The target is a DUF1488 domain-containing protein from Nitrobacteraceae, or possibly one domain of it.

Target sequence: MVLAQGEFKTYDSDRDVVRFTMKNGDAEVPCAISTSAMDNLDSPIKVSESQREAQFMRLRPRIEERAARKILDAEFEGRPAGIILRSIDFRTSDKLHVA

The binder is a 126-residue nanobody, starting from: QVQLQESGGGLVQAGGSLTLSCAVSGLTISTANMGWFRQAPGKEREFVAAILPVAGLTYYTDSVKGRFTISRDNAKNTVFLQMNSLKPEDTAVYYCAASQSVNGRYYNRPSYYGYWGQGTQVTVSS

Predicted complex (target, then binder):
């Protein structure tokens, strides 16, 4: 499994998430991050809905690192199945080290 | 209704190779979590490999990483396990399994899978 950066896809206002992808070779892993998770990471910066792509790009290294960890752990959810990141995914790191 | 049929097992010398196949009917493998498990005499059934529908992601138990490759052919609705550099400890009955659960977190647990094949014997002689 070789995970790499994917693409920003869209801001989904119905679900209040930004949708993006990670890559496994040539295949895409569908991902999303909640706008509340991004706002918490980006605090105290406040953005309008038109600024969600720029916000994602600013936070991209942290978002993609966390998405990659969920992919490695096979923590898929949703329909269609993918990775969903929420505020709890970025709280104080789990002190229990699991290989 | 749902049927999984393994084939390709047999006797092989250590260092050899085998390809196992799992033909599936009644379930579309492109949307299922597919796995291979094995059970040696007197041991519990153990996880070998899984392939998930999302991005063709694959997962392996540590003892087979680099030697075994799980793959699928969606057009033939068939899952494969390519086993290279075989060792006597790989001797077991190999089972194909399927789950339609969305969450893949438990891909390495037999209870995660609702559908099982009958198994195919792999014997690796020293």
């Amino acid at each position: 499994m070789v995970l790499a950066q994917g693409e920003f896809k869209t801001y989904d206002s119905d679900r209040d998430v930004v949708r993006f992808t990670m890559k496994n070779g040539d295949a895409e892993v569908p991902c999303a991050i909640s706008t509340s998770a991004m706002d918490n990471l980006d605090s105290p910066i406040k953005v309008s809905e038109s600024q969600r792509e720029a916000q994602f790009m600013r936070l991209r290294p942290r978002i993609e690192e966390r998405a990659a960890r969920k992919i490695l752990d096979a923590e898929f959810e949703g329909r269609p199945a993918g990775i969903i990141l929420r505020s709890i995914d970025f709280r104080t790191s789990d002190k229990l080290h699991v290989a | 209704q749902v049927q999984l049929q393994e084939s390709g097992g047999g006797l092989v010398q250590a260092g050899g190779s085998l390809t196992l196949s799992c033909a599936v009917s009644g379930l579309t493998i492109s949307t299922a979590n597919m796995g291979w498990f094995r059970q040696a005499p007197g041991k519990e059934r153990e996880f070998v490999a899984a392939i998930l529908p999302v991005a063709g992601l694959t997962y392996y138990t540590d003892s087979v990483k680099g030697r075994f490759t799980i793959s699928r052919d969606n057009a033939k609705n068939t899952v494969f396990l390519q086993m290279n550099s075989l060792k006597p400890e790989d001797t077991a009955v190999y089972y194909c399994a399927a789950s339609q659960s969305v969450n893949g977190r438990y891909y390495n647990r037999p209870s995660y899978y609702g559908y099982w094949g009958q198994g195919t014997q792999v014997t690796v002689s020293s």

Numbering is sequential along each chain, without an antibody scheme. The target's site comprises helical I71 to D73, strand residues N24 and A27 to P30, and loop residues M1, A74 to E77, A81 and G82. The nanobody meets it with CDR2 and CDR3.

No binder here has been made or tested; all structures and binding effects are computed. Each candidate changes the best binder so far, called the reference, and is compared with it.

## Candidate 1: positions 55 and 59

A55->K and Y59->W alter CDR2. A55 touches target A27 and V29, with a backbone hydrogen bond to N24. Y59 rests against target M1, L72 and A74 and hydrogen-bonds to the I71 backbone. Together, the changes greatly decrease predicted affinity. No reliable binding pose emerges; either larger side chain may crowd the site.

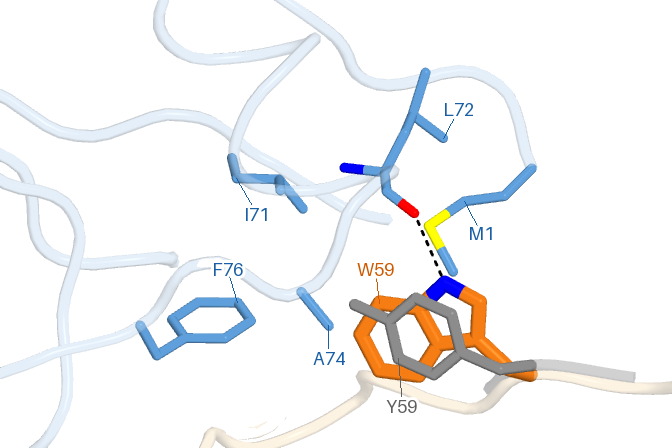
Y59->W, with the old side chain gray, the new one orange, and target M1, I71, L72, A74 and F76 blue. Dashes in these pictures mark polar contacts in a single prediction; only those that persist from model to model count as bonds in the text.

## Candidate 2: positions 101 and 106

S101->T and Y106->D replace CDR3 residues with no lasting target contact. Predicted binding is improved, and this becomes the reference. Neither new residue engages the target, but binder V102 gains contact with target F76, suggesting that one or both changes adjust the loop.

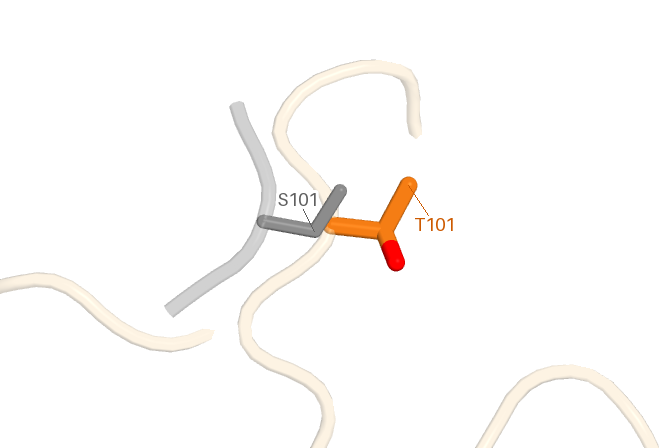
S101->T, with no target residue near enough to show.

## Candidate 3: positions 55 and 57

A55->M replaces the alanine beside target N24, A27 and V29, while L57->R replaces a leucine lying against target M1, N24, I71 and F76. The mutant's predicted binding is sharply diminished. It finds no dependable pose, perhaps because of bulk at 55, charge in a largely nonpolar patch at 57, or both.

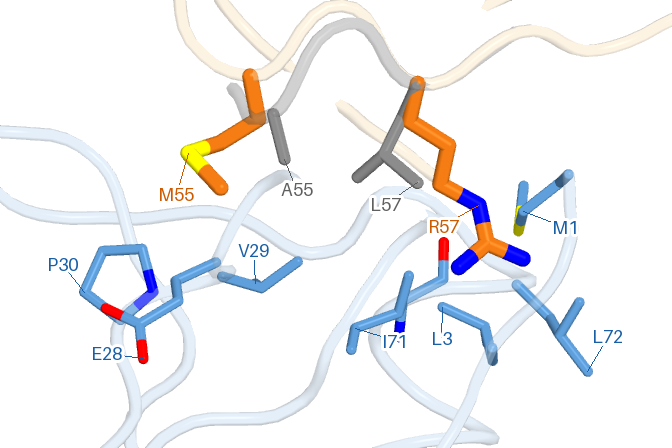
A55->M and L57->R, overlaid on the reference pose near target M1, V29 and I71.

## Candidate 4: position 59

Y59->R removes the ring that meets target M1, I71, L72 and A74. The variant's predicted engagement fades markedly. Arginine keeps target M1 and hydrogen-bonds to the I71 and L72 backbones, but loses the packing against L72 and A74. Binder A55, L57 and Y107 also lose contacts. Hydrogen bonding apparently cannot replace the tyrosine's fit.

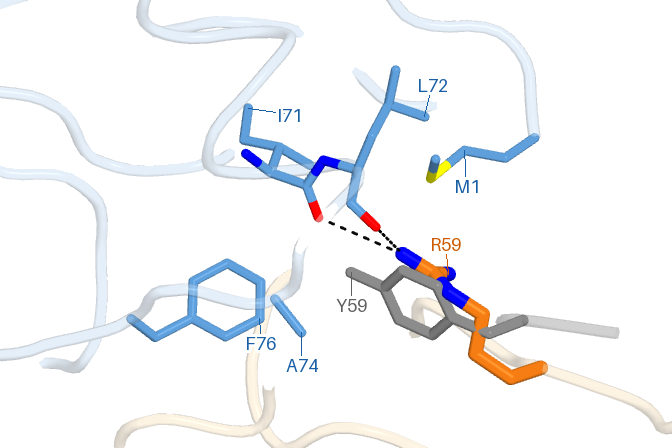
Y59->R beside target M1, I71, L72 and A74.

## Candidate 5: positions 57 and 59

L57->Q and Y59->M replace two residues that both contact target M1 and I71. Placed in the reference, they shift predicted binding very unfavorably. No convincing pose remains. Glutamine adds polarity and methionine lacks the tyrosine's ring and hydroxyl, so either could be responsible.

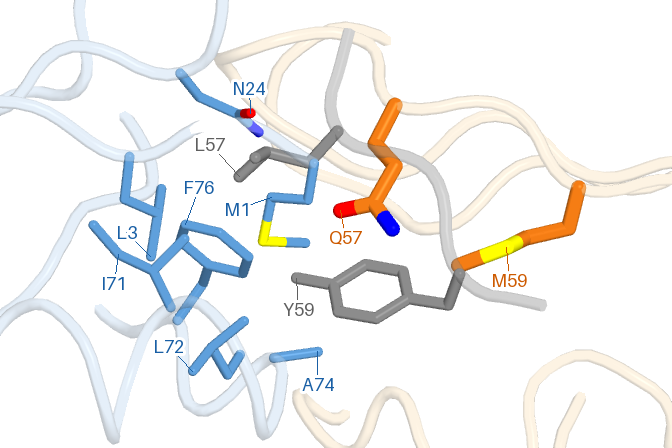
L57->Q and Y59->M near target M1, N24, I71 and F76.

## Candidate 6: position 103

N103->W enlarges a CDR3 residue that only grazes target A74, E75 and F76. Interaction is expected to be strongly disfavored. Tryptophan merely brushes target F76 and G78, while binder V102 loses target F76 and E77, and binder V54 loses target A81. The ring may unsettle the loop without finding a seat of its own.

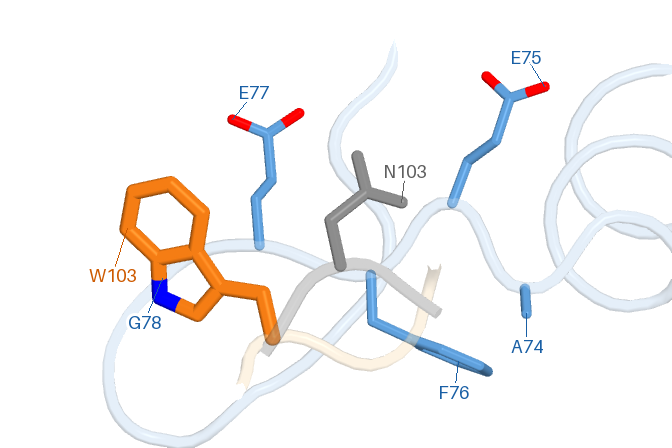
N103->W alongside target A74 to G78.

## Candidate 7: position 107

Y107->R replaces a CDR3 tyrosine resting on target A74. The change does not appreciably alter predicted affinity, so the reference stands. Arginine keeps that contact and adds a hydrogen bond to the target D73 backbone, which may simply offset the loss of the ring.

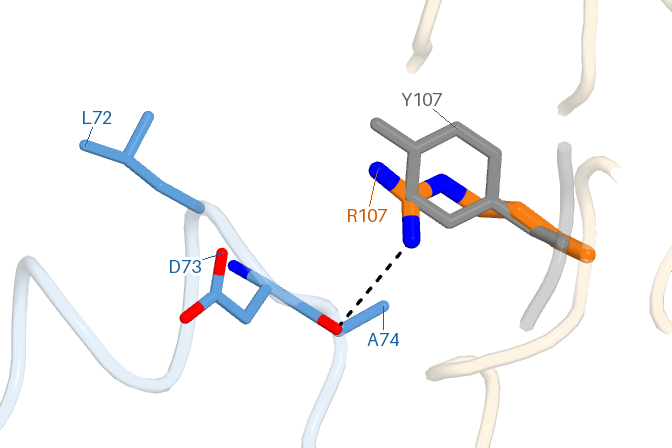
Y107->R beside target L72, D73 and A74.

## Candidate 8: position 52

L52->V shortens a CDR2 side chain that leans on target F76. Modelled binding is improved, and the change is kept. Valine touches the same residue, so the contacts do not explain the gain; a compact, less flexible side chain may fit the ring more easily.

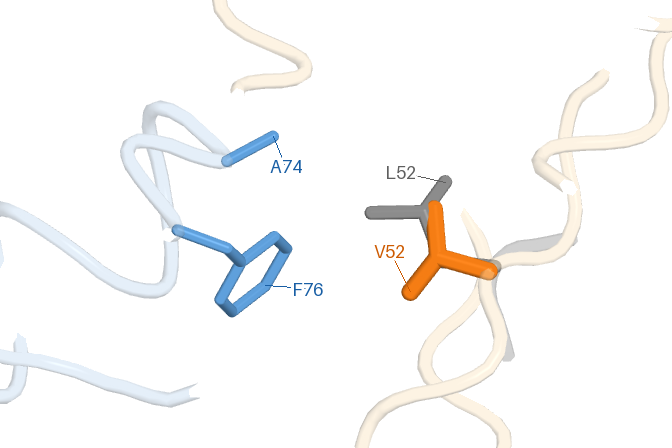
L52->V near target A74 and F76.

## Candidate 9: position 114

G114->S changes a CDR3 glycine with no persistent target contact. The mutant's predicted binding is enhanced, making it the reference. Serine also stays off the target. Being less flexible than glycine, it might steady the loop's base.

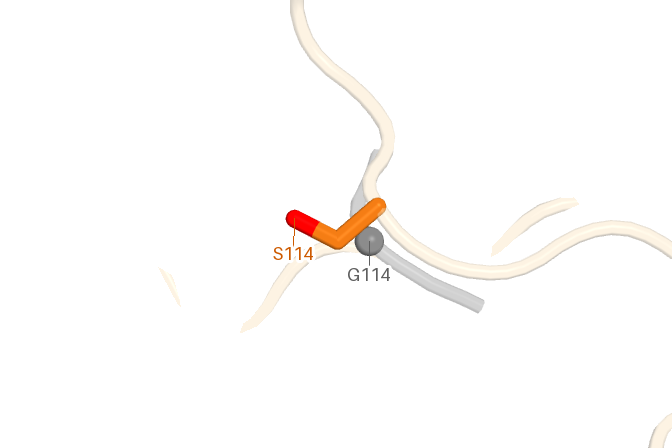
G114->S, with no target residue close enough to appear.

## Candidate 10: positions 54 and 102

V54->I enlarges a CDR2 residue touching target F76 and A81, and V102->T adds a hydroxyl where CDR3 meets target F76 and E77. Predicted engagement fades severely. I54 reaches target V29 and P30 in place of A81, while T102 only skims F76. Binder Y59 gains target F76, but binder V52 loses it, and binder G104 and R105 lose their backbone hydrogen bonds to target A74. The whole interface seems to shift.

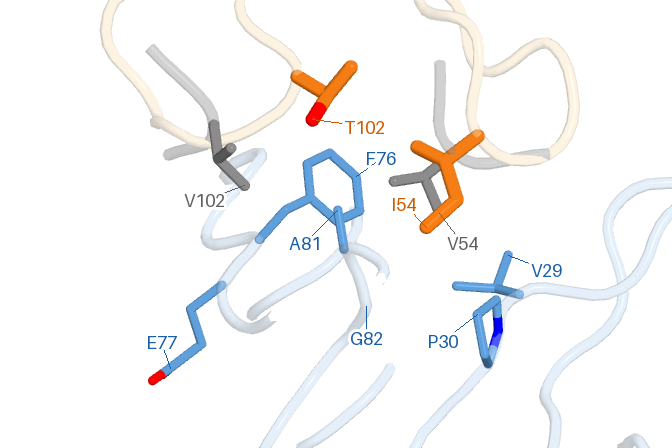
V54->I and V102->T among target V29, P30, F76, E77 and A81.

## Candidate 11: positions 59 and 104

Y59->E replaces the ring against target M1, L72 and A74, and G104->N alters a glycine whose backbone hydrogen-bonds to that of target A74. In the reference, the pair shifts computed binding far downward. No trustworthy pose is found. Lost ring packing would fit candidate 4, though a side chain at 104 could also distort CDR3.

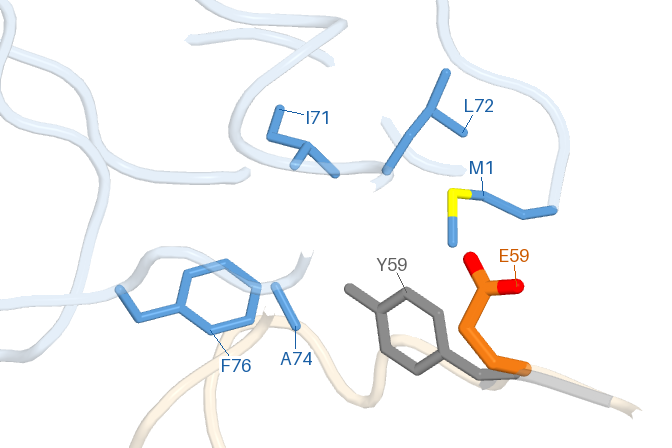
Y59->E, overlaid on the reference pose beside target M1, I71, L72 and A74.

## Candidate 12: position 57

L57->A trims the leucine spanning target M1, N24, I71 and F76. Interaction is predicted to be disfavored. Alanine reaches only M1 on the target, and although binder V54 picks up target V29, the nonpolar patch is probably left underfilled.

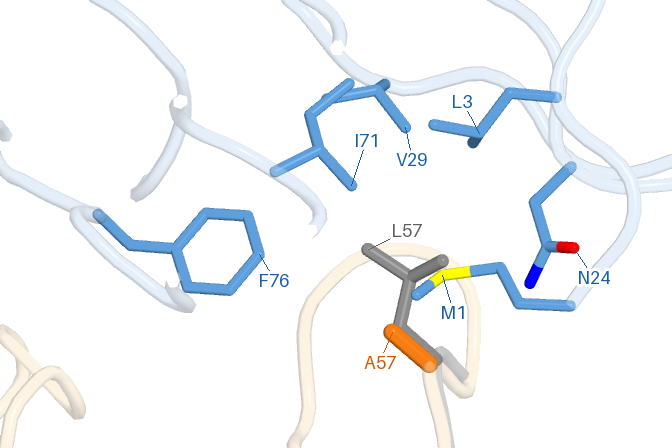
L57->A near target M1, N24, V29, I71 and F76.

## Candidate 13: positions 53 and 107

P53->M replaces a CDR2 proline without stable target contact, and Y107->R again replaces the tyrosine on target A74. The changes increase predicted affinity, and both enter the reference.

R107 touches target A74 and hydrogen-bonds to the D73 backbone, while M53 makes no regular contact. Binder L57 trades target I71 for V29, binder N103 gains target E75, and binder A55 loses its bond to target N24. Since Y107->R alone is neutral in an earlier reference, removing the proline may help by letting CDR2 resettle, alone or together with the arginine.

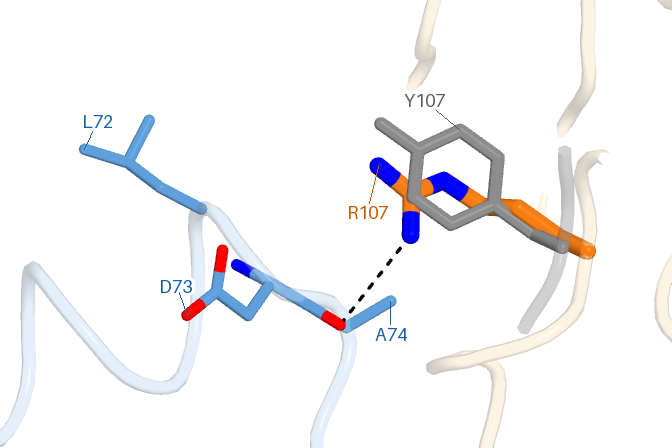
Y107->R next to target L72, D73 and A74.

## Candidate 14: position 103

N103->H replaces the asparagine now resting against target E75. The mutant's modelled binding is greatly diminished. Histidine holds no target contact, although binder L57 regains target I71. As with tryptophan, a ring seems to suit this loop position poorly.

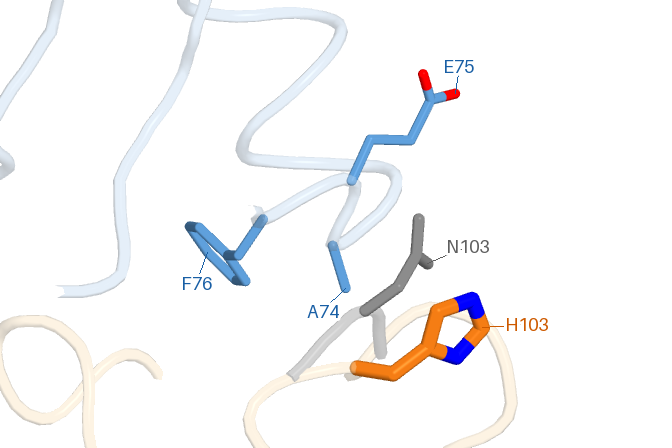
N103->H beside target A74, E75 and F76.

## Candidate 15: position 105

R105->N shortens a CDR3 residue that now only brushes target D73, A74 and E75. Predicted engagement fades steeply, and no credible pose remains. Such light contacts do not explain the loss; arginine may support the loop's shape or complement the nearby acidic target residues.

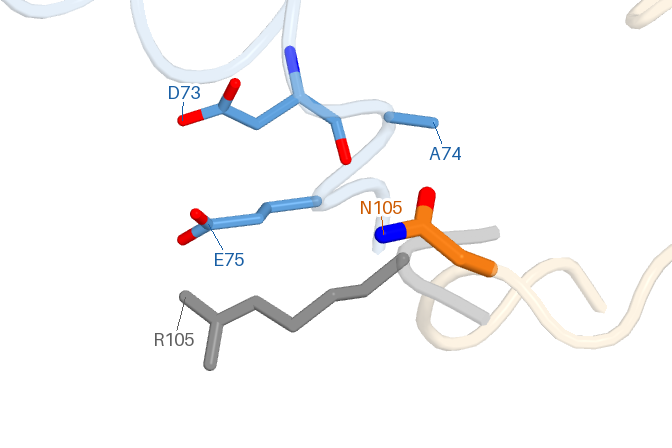
R105->N near target D73, A74 and E75.

## Candidate 16: position 102

V102->T, now alone, replaces the valine against target F76 and E77. It leaves predicted binding about where it was and is not adopted. Threonine, similar in shape, keeps both contacts and adds target A81. This points to V54->I, or the combination, as the trouble in candidate 10, although the reference differs.

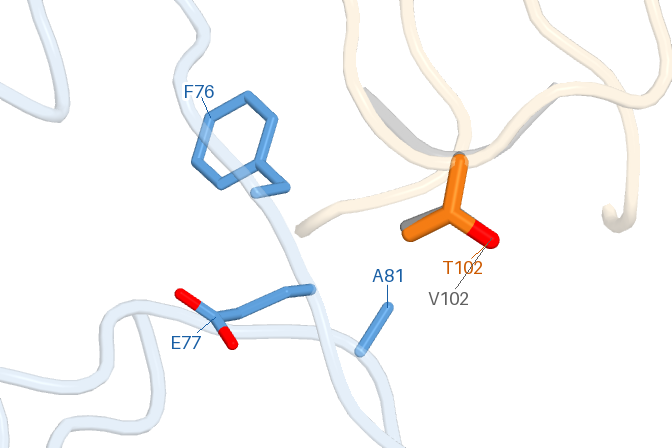
V102->T beside target F76, E77 and A81.

## Candidate 17: positions 55 and 58

A55->V enlarges the alanine against target V29, and T58->I replaces a CDR2 residue that grazes target M1. Interaction is expected to be heavily disfavored. V55 meets target F76 instead of V29, binder V54 loses target F76, and I58 still hardly reaches target M1. Bulk at 55 may displace CDR2, but neither change is tried alone.

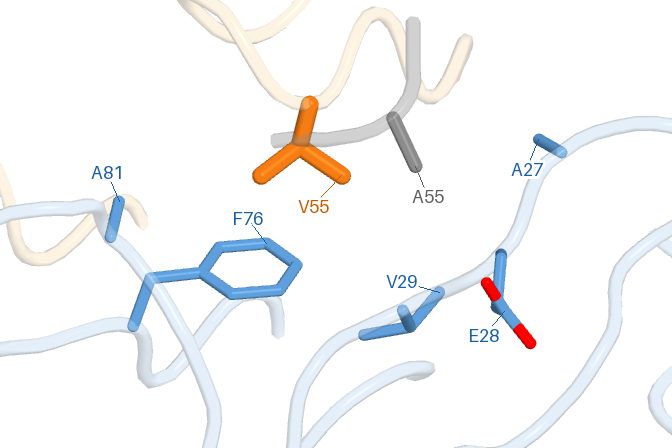
A55->V among target A27, V29, F76 and A81.

## The resulting design

The best design is candidate 13, predicted to bind far better than the start. It carries L52->V, P53->M, S101->T, Y106->D, Y107->R and G114->S.

Final sequence: QVQLQESGGGLVQAGGSLTLSCAVSGLTISTANMGWFRQAPGKEREFVAAIVMVAGLTYYTDSVKGRFTISRDNAKNTVFLQMNSLKPEDTAVYYCAASQTVNGRDRNRPSYYSYWGQGTQVTVSS

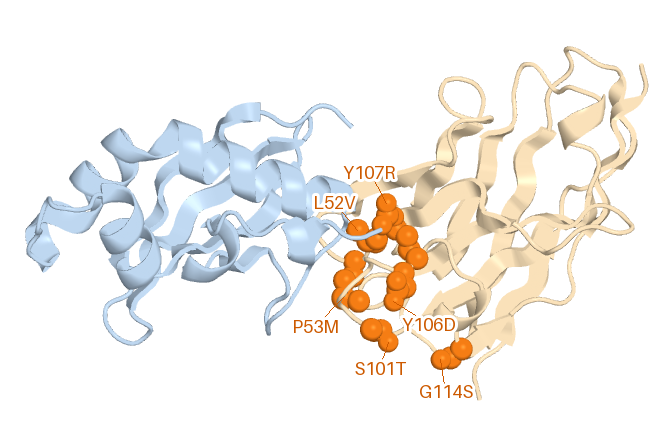
The final complex, with the target pale blue, the binder pale orange, and side chains differing from the start as orange spheres.

The predictions favor closely fitted aliphatic side chains around target F76, supplied by binder V52, V54, L57 and V102, with threonine tolerated at 102. They favor tyrosine at 59, which combines packing against target M1, L72 and A74 with a hydrogen bond to the I71 backbone. Binder G104 and R107 hold the target backbone at A74 and D73 respectively, while binder N103 rests on target E75. Changes away from direct contact also accompany predicted gains, possibly by shaping the loops.

In the binder, the predictions argue against replacing Y59, trimming L57 to alanine, placing rings at 103, or exchanging R105 for asparagine. They also favor keeping valine at 54, alanine at 55 and glycine at 104, although the evidence against larger residues there comes only from paired changes.